Interviewer: The starting design is a nanobody against a DUF4258 domain-containing protein from Methanomicrobia.

The target is: MSNKIKVIITRHAVERLFERRPTWYRKISGEIVANIIVNVIRSGKCLERKKRRGDDEEVSMRFSTSKYTICCTKVNDDTLIVTTIMNTKGMTEEYKMAIKLYSIESPYRGVTFIVSNPAKEIERWMREWAQRDMEKQAVLER

The nanobody is: EVQLVESGGGLVQAGGSLRLSCVASGITVSKSLLAWYRQPPGNERDWVATILGGVTAYADSVKGRFTVSRDNAKNTLYLQMNSLEPEDTATYYCWDFDNEIWGQGTLVTVSS

Here is the predicted structure of the unmutated complex.
């Protein structure tokens, strides 16, 4: 395993983080968002799943702490794409059982993480999400 | 049981400095998403600063004057407040984002 792991965060993952935590907007930076995600990958319980897609093998990984579950696609031995973030409390009973019975400690506990996204890109996604959420809440309150 | 206990508040002259402490139990400060908030008399609680690991963020009103730090051995979060102004008068609280727990607060009064 590489000593350095590249992490690519998707817009969708950032949006999912704030959907359940709208009051966090403006109180955490893009750099802190990245650190939340990396900390889950570093210390979470890990489940890995391999699927064949034609000649290719897709590897997905889930990392769960008590608060967050993060879904990743393993692109290669040194790159992860963070596809979504969920609340661990809201996971299915099947998933919670799988974690209990089959999870391992994160294989990335001792690695250095490099987040490919500039903090400003993450913050742009946060602003765009916040604008949409504010418009949605105004409609619901009418 | 998660507990946060603030201390270090008091009366200080404008331009002075003060360091607040937040001693935590039930969590590990170095691994927790924590913040300082303040509540001026008769007003709502305002966000001051957030820390996770070695990464911090500050409200514009306190940038350059306030610094968040921690002592992992003492499981304690600090707020160093310099160049204090009367507008900094408030009860200061620490907050754990994930557990949604407040401390009891510590009062800071900045006299002109």
């Amino acid at each position: 395993m590489s000593n350095k792991i590249k992490v690519i965060i998707t817009r969708h993952a950032v949006e999912r983080l704030f959907e359940r935590r709208p009051t966090w907007y403006r109180k955490i930076s893009g750099e802190i968002v990245a650190n939340i995600i990396v900390n889950v990958i570093r210390s979470g319980k890990c489940l890995e799943r391999k699927k064949r897609r034609g000649d290719d093998e897709e590897v997905s990984m889930r990392f769960s702490t008590s608060k967050y579950t993060i879904c990743c696609t393993k692109v290669n031995d040194d790159t992860l794409i963070v596809t979504t973030i969920m609340n661990t409390k809201g996971m299915t009973e099947e998933y919670k059982m799988a974690i209990k019975l089959y999870s391992i400690e994160s294989p990335y506990r001792g690695v250095t993480f490099i987040v490919s996204n500039p903090a400003k890109e993450i913050e742009r996604w946060m602003r765009e999400w916040a604008q949409r959420d504010m418009e949605k809440q105004a409609v619901l309150e009418r | 049981e998660v507990q946060l206990v603030e201390s270090g508040g008091g009366l200080v002259q404008a331009g002075g400095s003060l360091r607040l402490s937040c001693v935590a139990s039930g969590i590990t400060v170095s691994k927790s998403l924590l913040a300082w908030y303040r509540q001026p008399p008769g007003n709502e609680r305002d966000w001051v600063a957030t820390i996770l690991g070695g990464v911090t963020a500050y409200a514009d009103s306190v940038k350059g004057r306030f610094t968040v730090s921690r002592d992992n051995a003492k499981n304690t979060l600090y707020l160093q407040m310099n160049s204090l102004e009367p507008e900094d008068t408030a009860t200061y609280y620490c907050w754990d984002f994930d557990n949604e727990i407040w401390g009891q607060g510590t009062l800071v009064t900045v006299s002109s």

With residues numbered sequentially along each chain, how does it sit?

Designer: The binder's Leu33 in CDR1 and Phe97 in CDR3 rest against the target's Trp24, while framework residues Tyr37 and Trp47 flank target Lys27. In CDR2, Thr50 hydrogen-bonds to the Lys27 backbone, and Thr50, Leu52 and Val55 together cover a target helix bearing Glu31, Ile32, Asn35 and Ile36. Asp98 in CDR3 reaches the target's strand residues Lys67 and Tyr68, hydrogen-bonding to the tyrosine. All structures and binding effects here are computed, and would take experiments to confirm.

Interviewer: The first round puts threonine in place of Asn99, in CDR3. What happens?

Designer: Predicted binding is weaker. Asn99 only grazes the target's Lys67, and threonine makes no lasting contact. Binder Asp98 gains a salt bridge to Lys67 and Phe97 meets target Ile28, so the contacts don't readily explain the loss.

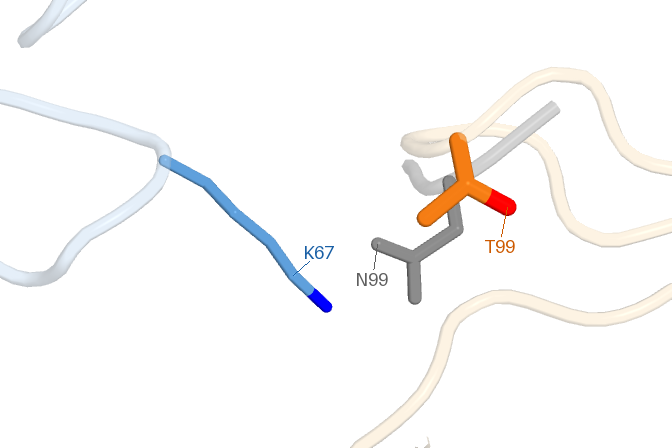
Threonine replaces Asn99 near target Lys67, with the old side chain gray, the new one orange and target residues blue. Each close-up shows one of several predicted models, with close polar atoms joined by dashes; some don't hold up in repeat predictions, and the text doesn't count them.

Interviewer: What about methionine in place of Ala57, in CDR2?

Designer: That weakens predicted binding. Alanine just brushes target Ser29 and Ile32, whereas methionine lies against Glu31, Ile32 and Asn35. But the binder shifts, losing the hydrogen bonds from Thr50 to the Lys27 backbone and from the Leu52 backbone to Asn35. Its Tyr37 bonds to Lys27 instead, which apparently doesn't make up for the displacement.

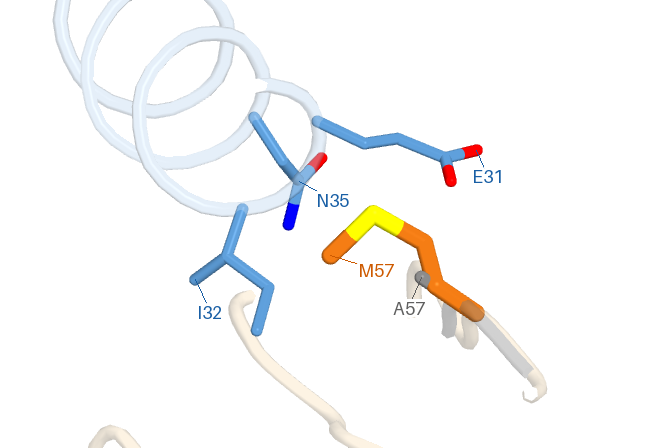
Methionine replaces Ala57 beside target Glu31, Ile32 and Asn35, with the old binder laid onto the new pose.

Interviewer: Next come threonine in place of Val55, leucine in place of Ala57 and methionine in place of Asp98.

Designer: Predicted binding is much weaker, and the binder has no reliable placement. Threonine brings polarity beside target Ile32, leucine adds bulk, and methionine gives up aspartate's hydrogen bond to Tyr68. Any of these could be responsible.

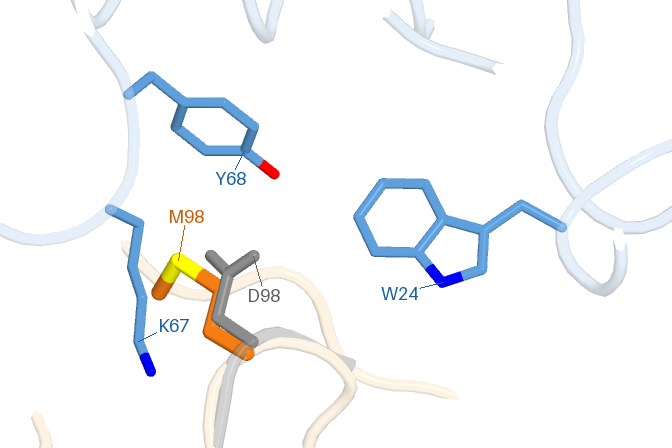
Methionine replaces Asp98 near target Trp24, Lys67 and Tyr68, with the variant laid onto the earlier design's pose.

Interviewer: And tyrosine in place of Gly53, tryptophan in place of Phe97 and tyrosine in place of Asp98?

Designer: The prediction is for far weaker binding, with no dependable arrangement. Gly53 scarcely meets target Asn35, but the other two already engage Trp24 and Tyr68. Larger rings may crowd the interface, though their effects can't be separated.

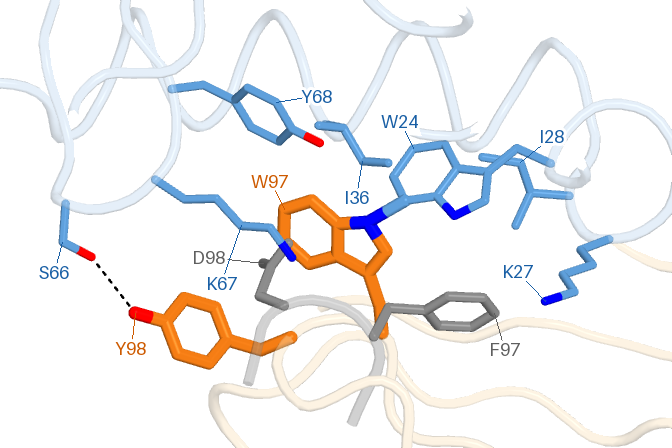
Tryptophan replaces Phe97 and tyrosine replaces Asp98 near target Trp24, Lys27, Lys67 and Tyr68.

Interviewer: How about just tyrosine in place of Phe97?

Designer: Predicted binding becomes much weaker, and the complex is left uncertain. The only addition is a hydroxyl on the ring that meets target Trp24. Perhaps it lacks room, or would be buried without a partner.

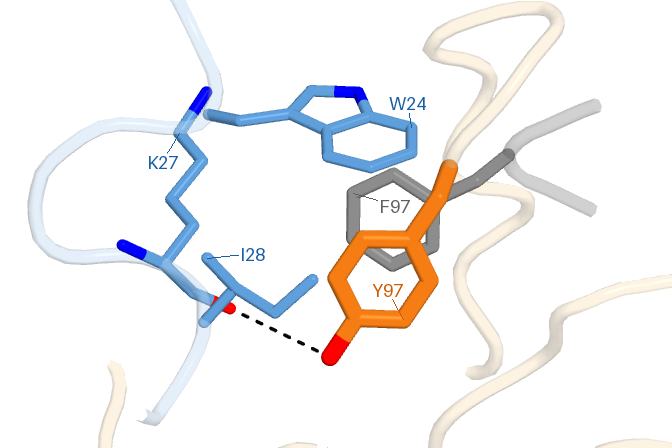
Tyrosine replaces Phe97 near target Trp24, Lys27 and Ile28.

Interviewer: The next round has glutamine in place of Leu52, leucine in place of Asp98 and phenylalanine in place of Asn99.

Designer: Together they make predicted binding far weaker, with no settled position. A polar group replaces the leucine covering target Ile32 and Ile36, while nonpolar groups replace the polar pair near Lys67. Both look like chemical mismatches, but neither is isolated.

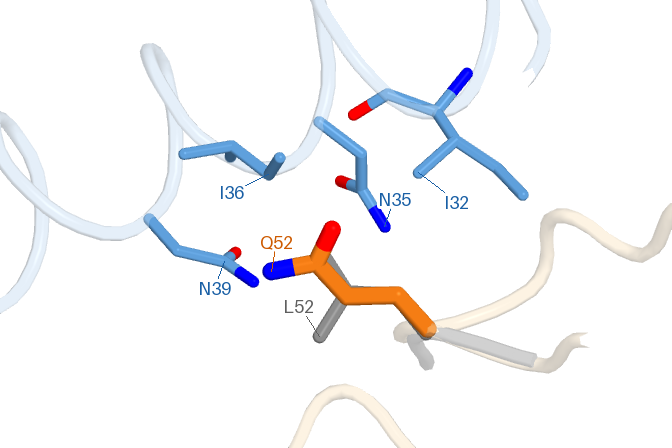
Glutamine replaces Leu52 near target Ile32, Asn35, Ile36 and Asn39, with the variant laid onto the earlier design's pose.

Interviewer: What does leucine in place of Phe97 do?

Designer: It leaves predicted binding much weaker and the docking unresolved. Leucine is hydrophobic too, but lacks a flat aromatic face, which suggests that shape matters against target Trp24.

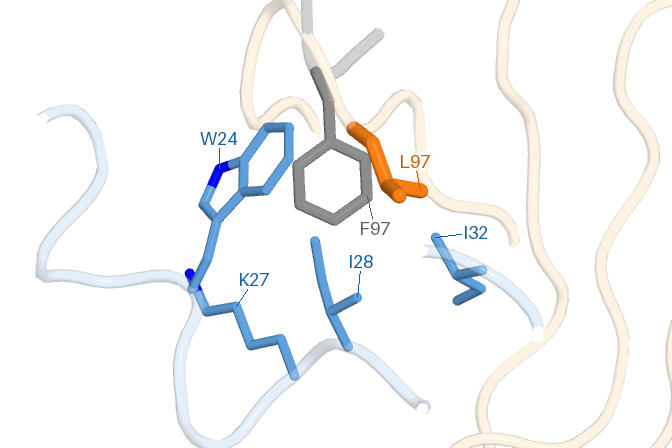
Leucine replaces Phe97 near target Trp24, Lys27, Ile28 and Ile32.

Interviewer: Now asparagine in place of Leu33, isoleucine in place of Val55 and tyrosine in place of Asp98.

Designer: Much weaker binding is predicted, without a trustworthy fit. Asparagine removes a nonpolar partner for target Trp24, isoleucine enlarges the group beside Glu31 and Ile32, and tyrosine removes the negative charge near Lys67. The blame could lie with any of them.

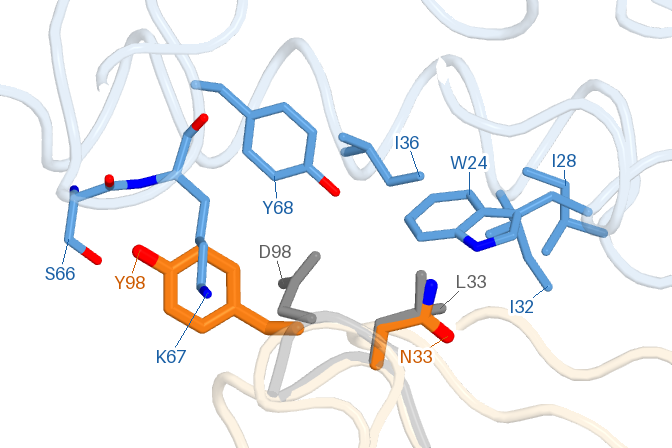
Asparagine replaces Leu33 and tyrosine replaces Asp98 near target Trp24, Ile32, Lys67 and Tyr68, with the variant laid onto the earlier design's pose.

Interviewer: And glutamate in place of Asp98?

Designer: Predicted binding is stronger, and this becomes the working design. Glutamate keeps the contacts with target Lys67 and Tyr68, including the hydrogen bond to Tyr68, and also reaches Trp24. Its extra methylene probably extends the contact surface while preserving the acidic tip.

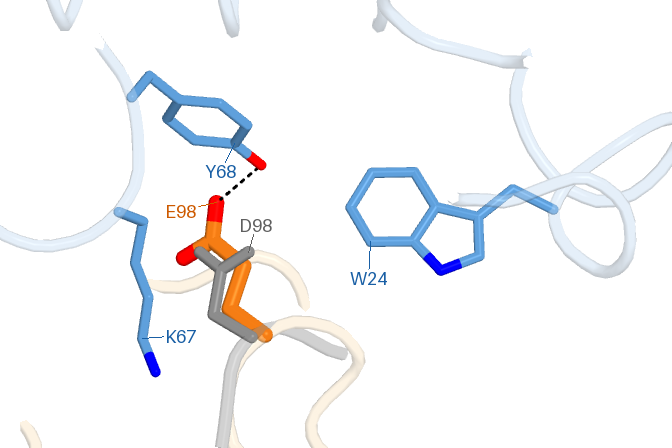
Glutamate replaces Asp98 beside target Trp24, Lys67 and Tyr68.

Interviewer: On that design, what about valine in place of Leu52, serine in place of Thr56 and methionine in place of Ala57?

Designer: Predicted binding is far weaker. Valine touches target Asn35, Ile36 and Asn39, but loses Ile32 and the backbone hydrogen bond to Asn35. Serine drops threonine's faint contact with Ile32, and methionine again meets Glu31, Ile32 and Asn35. The binder shifts and Thr50 loses its bond to Lys27, echoing methionine alone, though the other replacements may contribute.

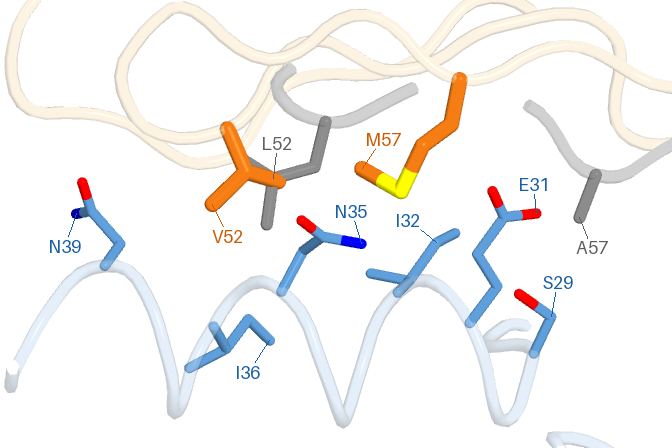
Valine replaces Leu52 and methionine replaces Ala57 beside target Glu31, Ile32, Asn35, Ile36 and Asn39.

Interviewer: Then comes glutamine in place of Thr50.

Designer: This gives much weaker predicted binding and no convincing complex. Threonine bonds to the target's Lys27 backbone while nestling against Ile32. Glutamine can hydrogen-bond too, but is probably too long to do both jobs here.

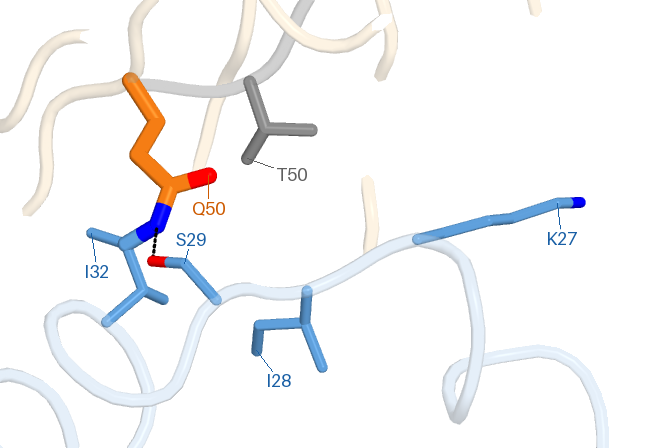
Glutamine replaces Thr50 near target Lys27, Ile28, Ser29 and Ile32.

Interviewer: What about aspartate in place of Phe97?

Designer: Binding is predicted to be far weaker, with the placement in doubt. In the working design, the ring lies against target Trp24 and Lys27. Aspartate might seem to suit a lysine, but it sacrifices the broad nonpolar surface this spot appears to need.

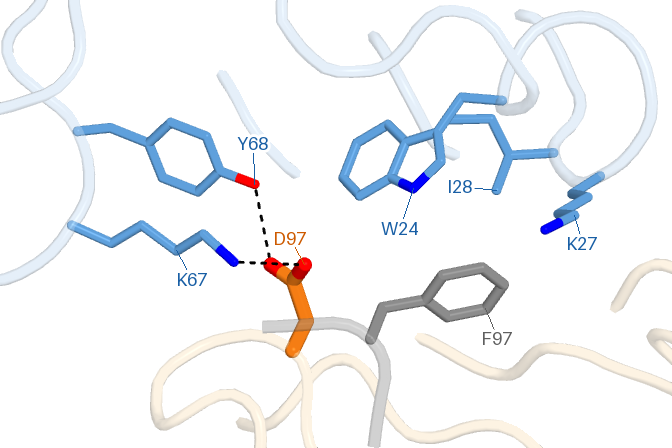
Aspartate replaces Phe97 near target Trp24, Lys27 and Ile28.

Interviewer: And isoleucine in place of Phe97?

Designer: Again predicted binding is much weaker, and no clear arrangement emerges. Like leucine, isoleucine presumably can't reproduce the ring's fit against target Trp24. Given the tyrosine result, neither hydrophobicity nor aromaticity alone seems enough.

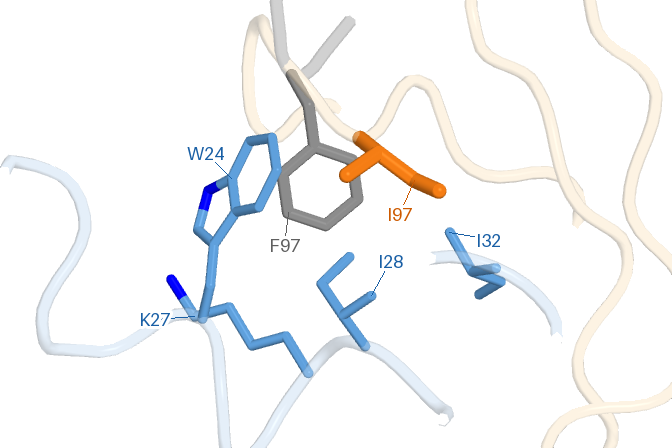
Isoleucine replaces Phe97 near target Trp24, Lys27, Ile28 and Ile32.

Interviewer: The next round combines tyrosine in place of Leu52, leucine in place of Gly53 and glutamine in place of Ala57.

Designer: Predicted binding gets stronger, and all three join the working design. Tyrosine still covers target Ile32, Asn35 and Ile36, though the backbone hydrogen bond to Asn35 goes. Leucine, like glycine, only skims Asn35. Glutamine rests on Ser29 and hydrogen-bonds to the backbone of Arg26 and Ser29, while binder Leu33 gains contact with Ile28. An amide plausibly suits that target loop, but the credit belongs to the combination.

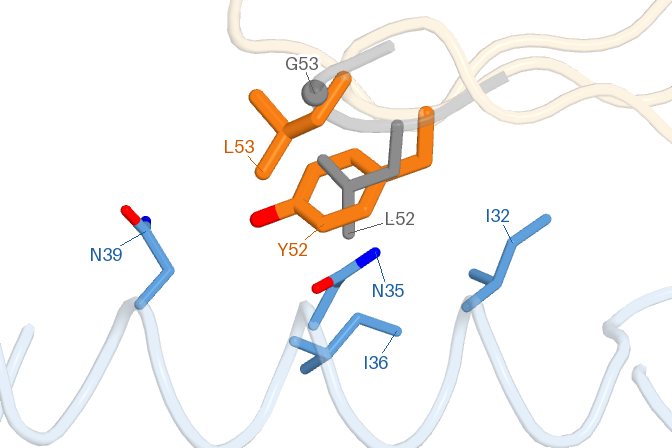
Tyrosine replaces Leu52 and leucine replaces Gly53 near target Ile32, Asn35, Ile36 and Asn39.

Interviewer: What about threonine in place of Lys31, in CDR1?

Designer: The result is stronger predicted binding, so threonine is carried forward. Neither side chain holds a steady contact with the target, so the contacts don't explain the gain.

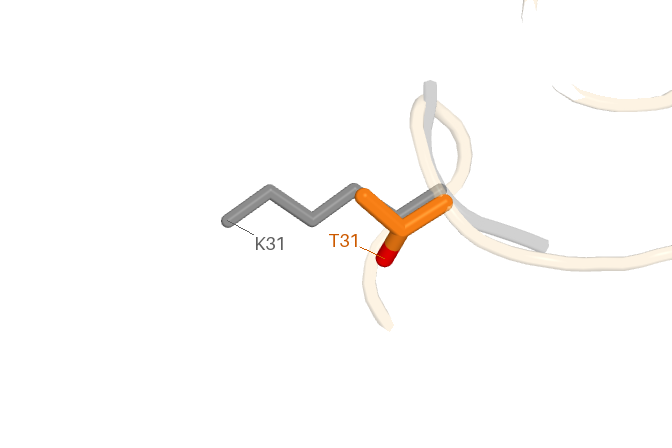
Threonine replaces Lys31, with no target residue close enough to be drawn.

Interviewer: And aspartate in place of Asn99?

Designer: Predicted binding is essentially unchanged, and asparagine stays. In the working design it now hydrogen-bonds to target Lys67, and aspartate trades that for a salt bridge. The cost of stripping water from the charges may offset their attraction.

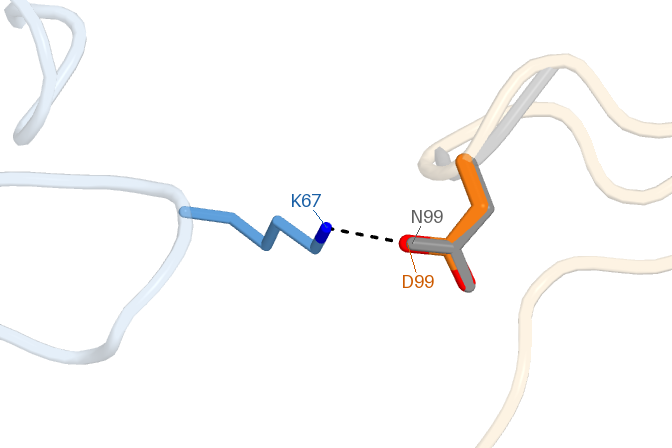
Aspartate replaces Asn99 beside target Lys67.

Interviewer: Which design comes out best overall?

Designer: The one carrying Thr31, Tyr52, Leu53, Gln57 and Glu98. Its predicted binding is much stronger than the starting design's, and its modelled interface is confident.

Its sequence is: EVQLVESGGGLVQAGGSLRLSCVASGITVSTSLLAWYRQPPGNERDWVATIYLGVTQYADSVKGRFTVSRDNAKNTLYLQMNSLEPEDTATYYCWDFENEIWGQGTLVTVSS

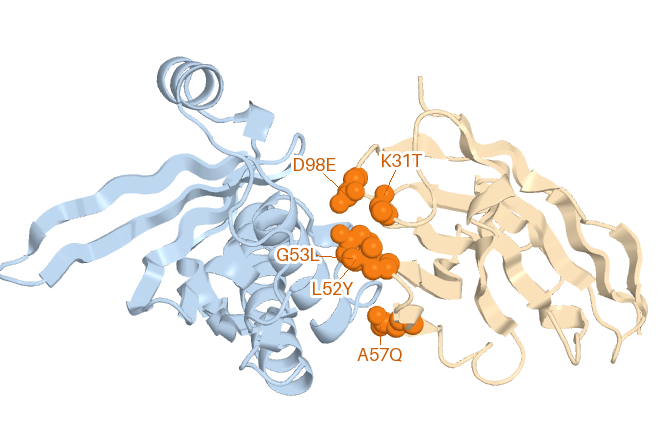
The whole final complex, with the target pale blue, the binder pale orange and the side chains that differ from the start as orange spheres.

Interviewer: So what does this target want from a binder?

Designer: The predictions favor nonpolar cover for target Trp24, supplied by the binder's Leu33 and Phe97. Phenylalanine, which finally also meets Lys27 and Ile28, far outperforms tyrosine, leucine, isoleucine and aspartate. Beside it they favor glutamate at 98, touching Trp24 and bonding to Tyr68, and asparagine or aspartate at 99 for Lys67.

In CDR2 they favor compact Thr50 bonding to the target's Lys27 backbone, with framework Trp47 against the same lysine. Val55 lies on target Glu31 and Ile32. Tyr52, Leu53 and Gln57 are favored as a set: in the final model, tyrosine covers Ile32, Asn35 and Ile36 and hydrogen-bonds to Asn39, leucine touches Asn39, and glutamine bonds to the Ser29 backbone. Thr31 is preferred to lysine without a visible contact.

They argue against replacing Phe97, putting glutamine at 50 or threonine at 99, and using methionine at 57, where added contact comes with a displaced binder.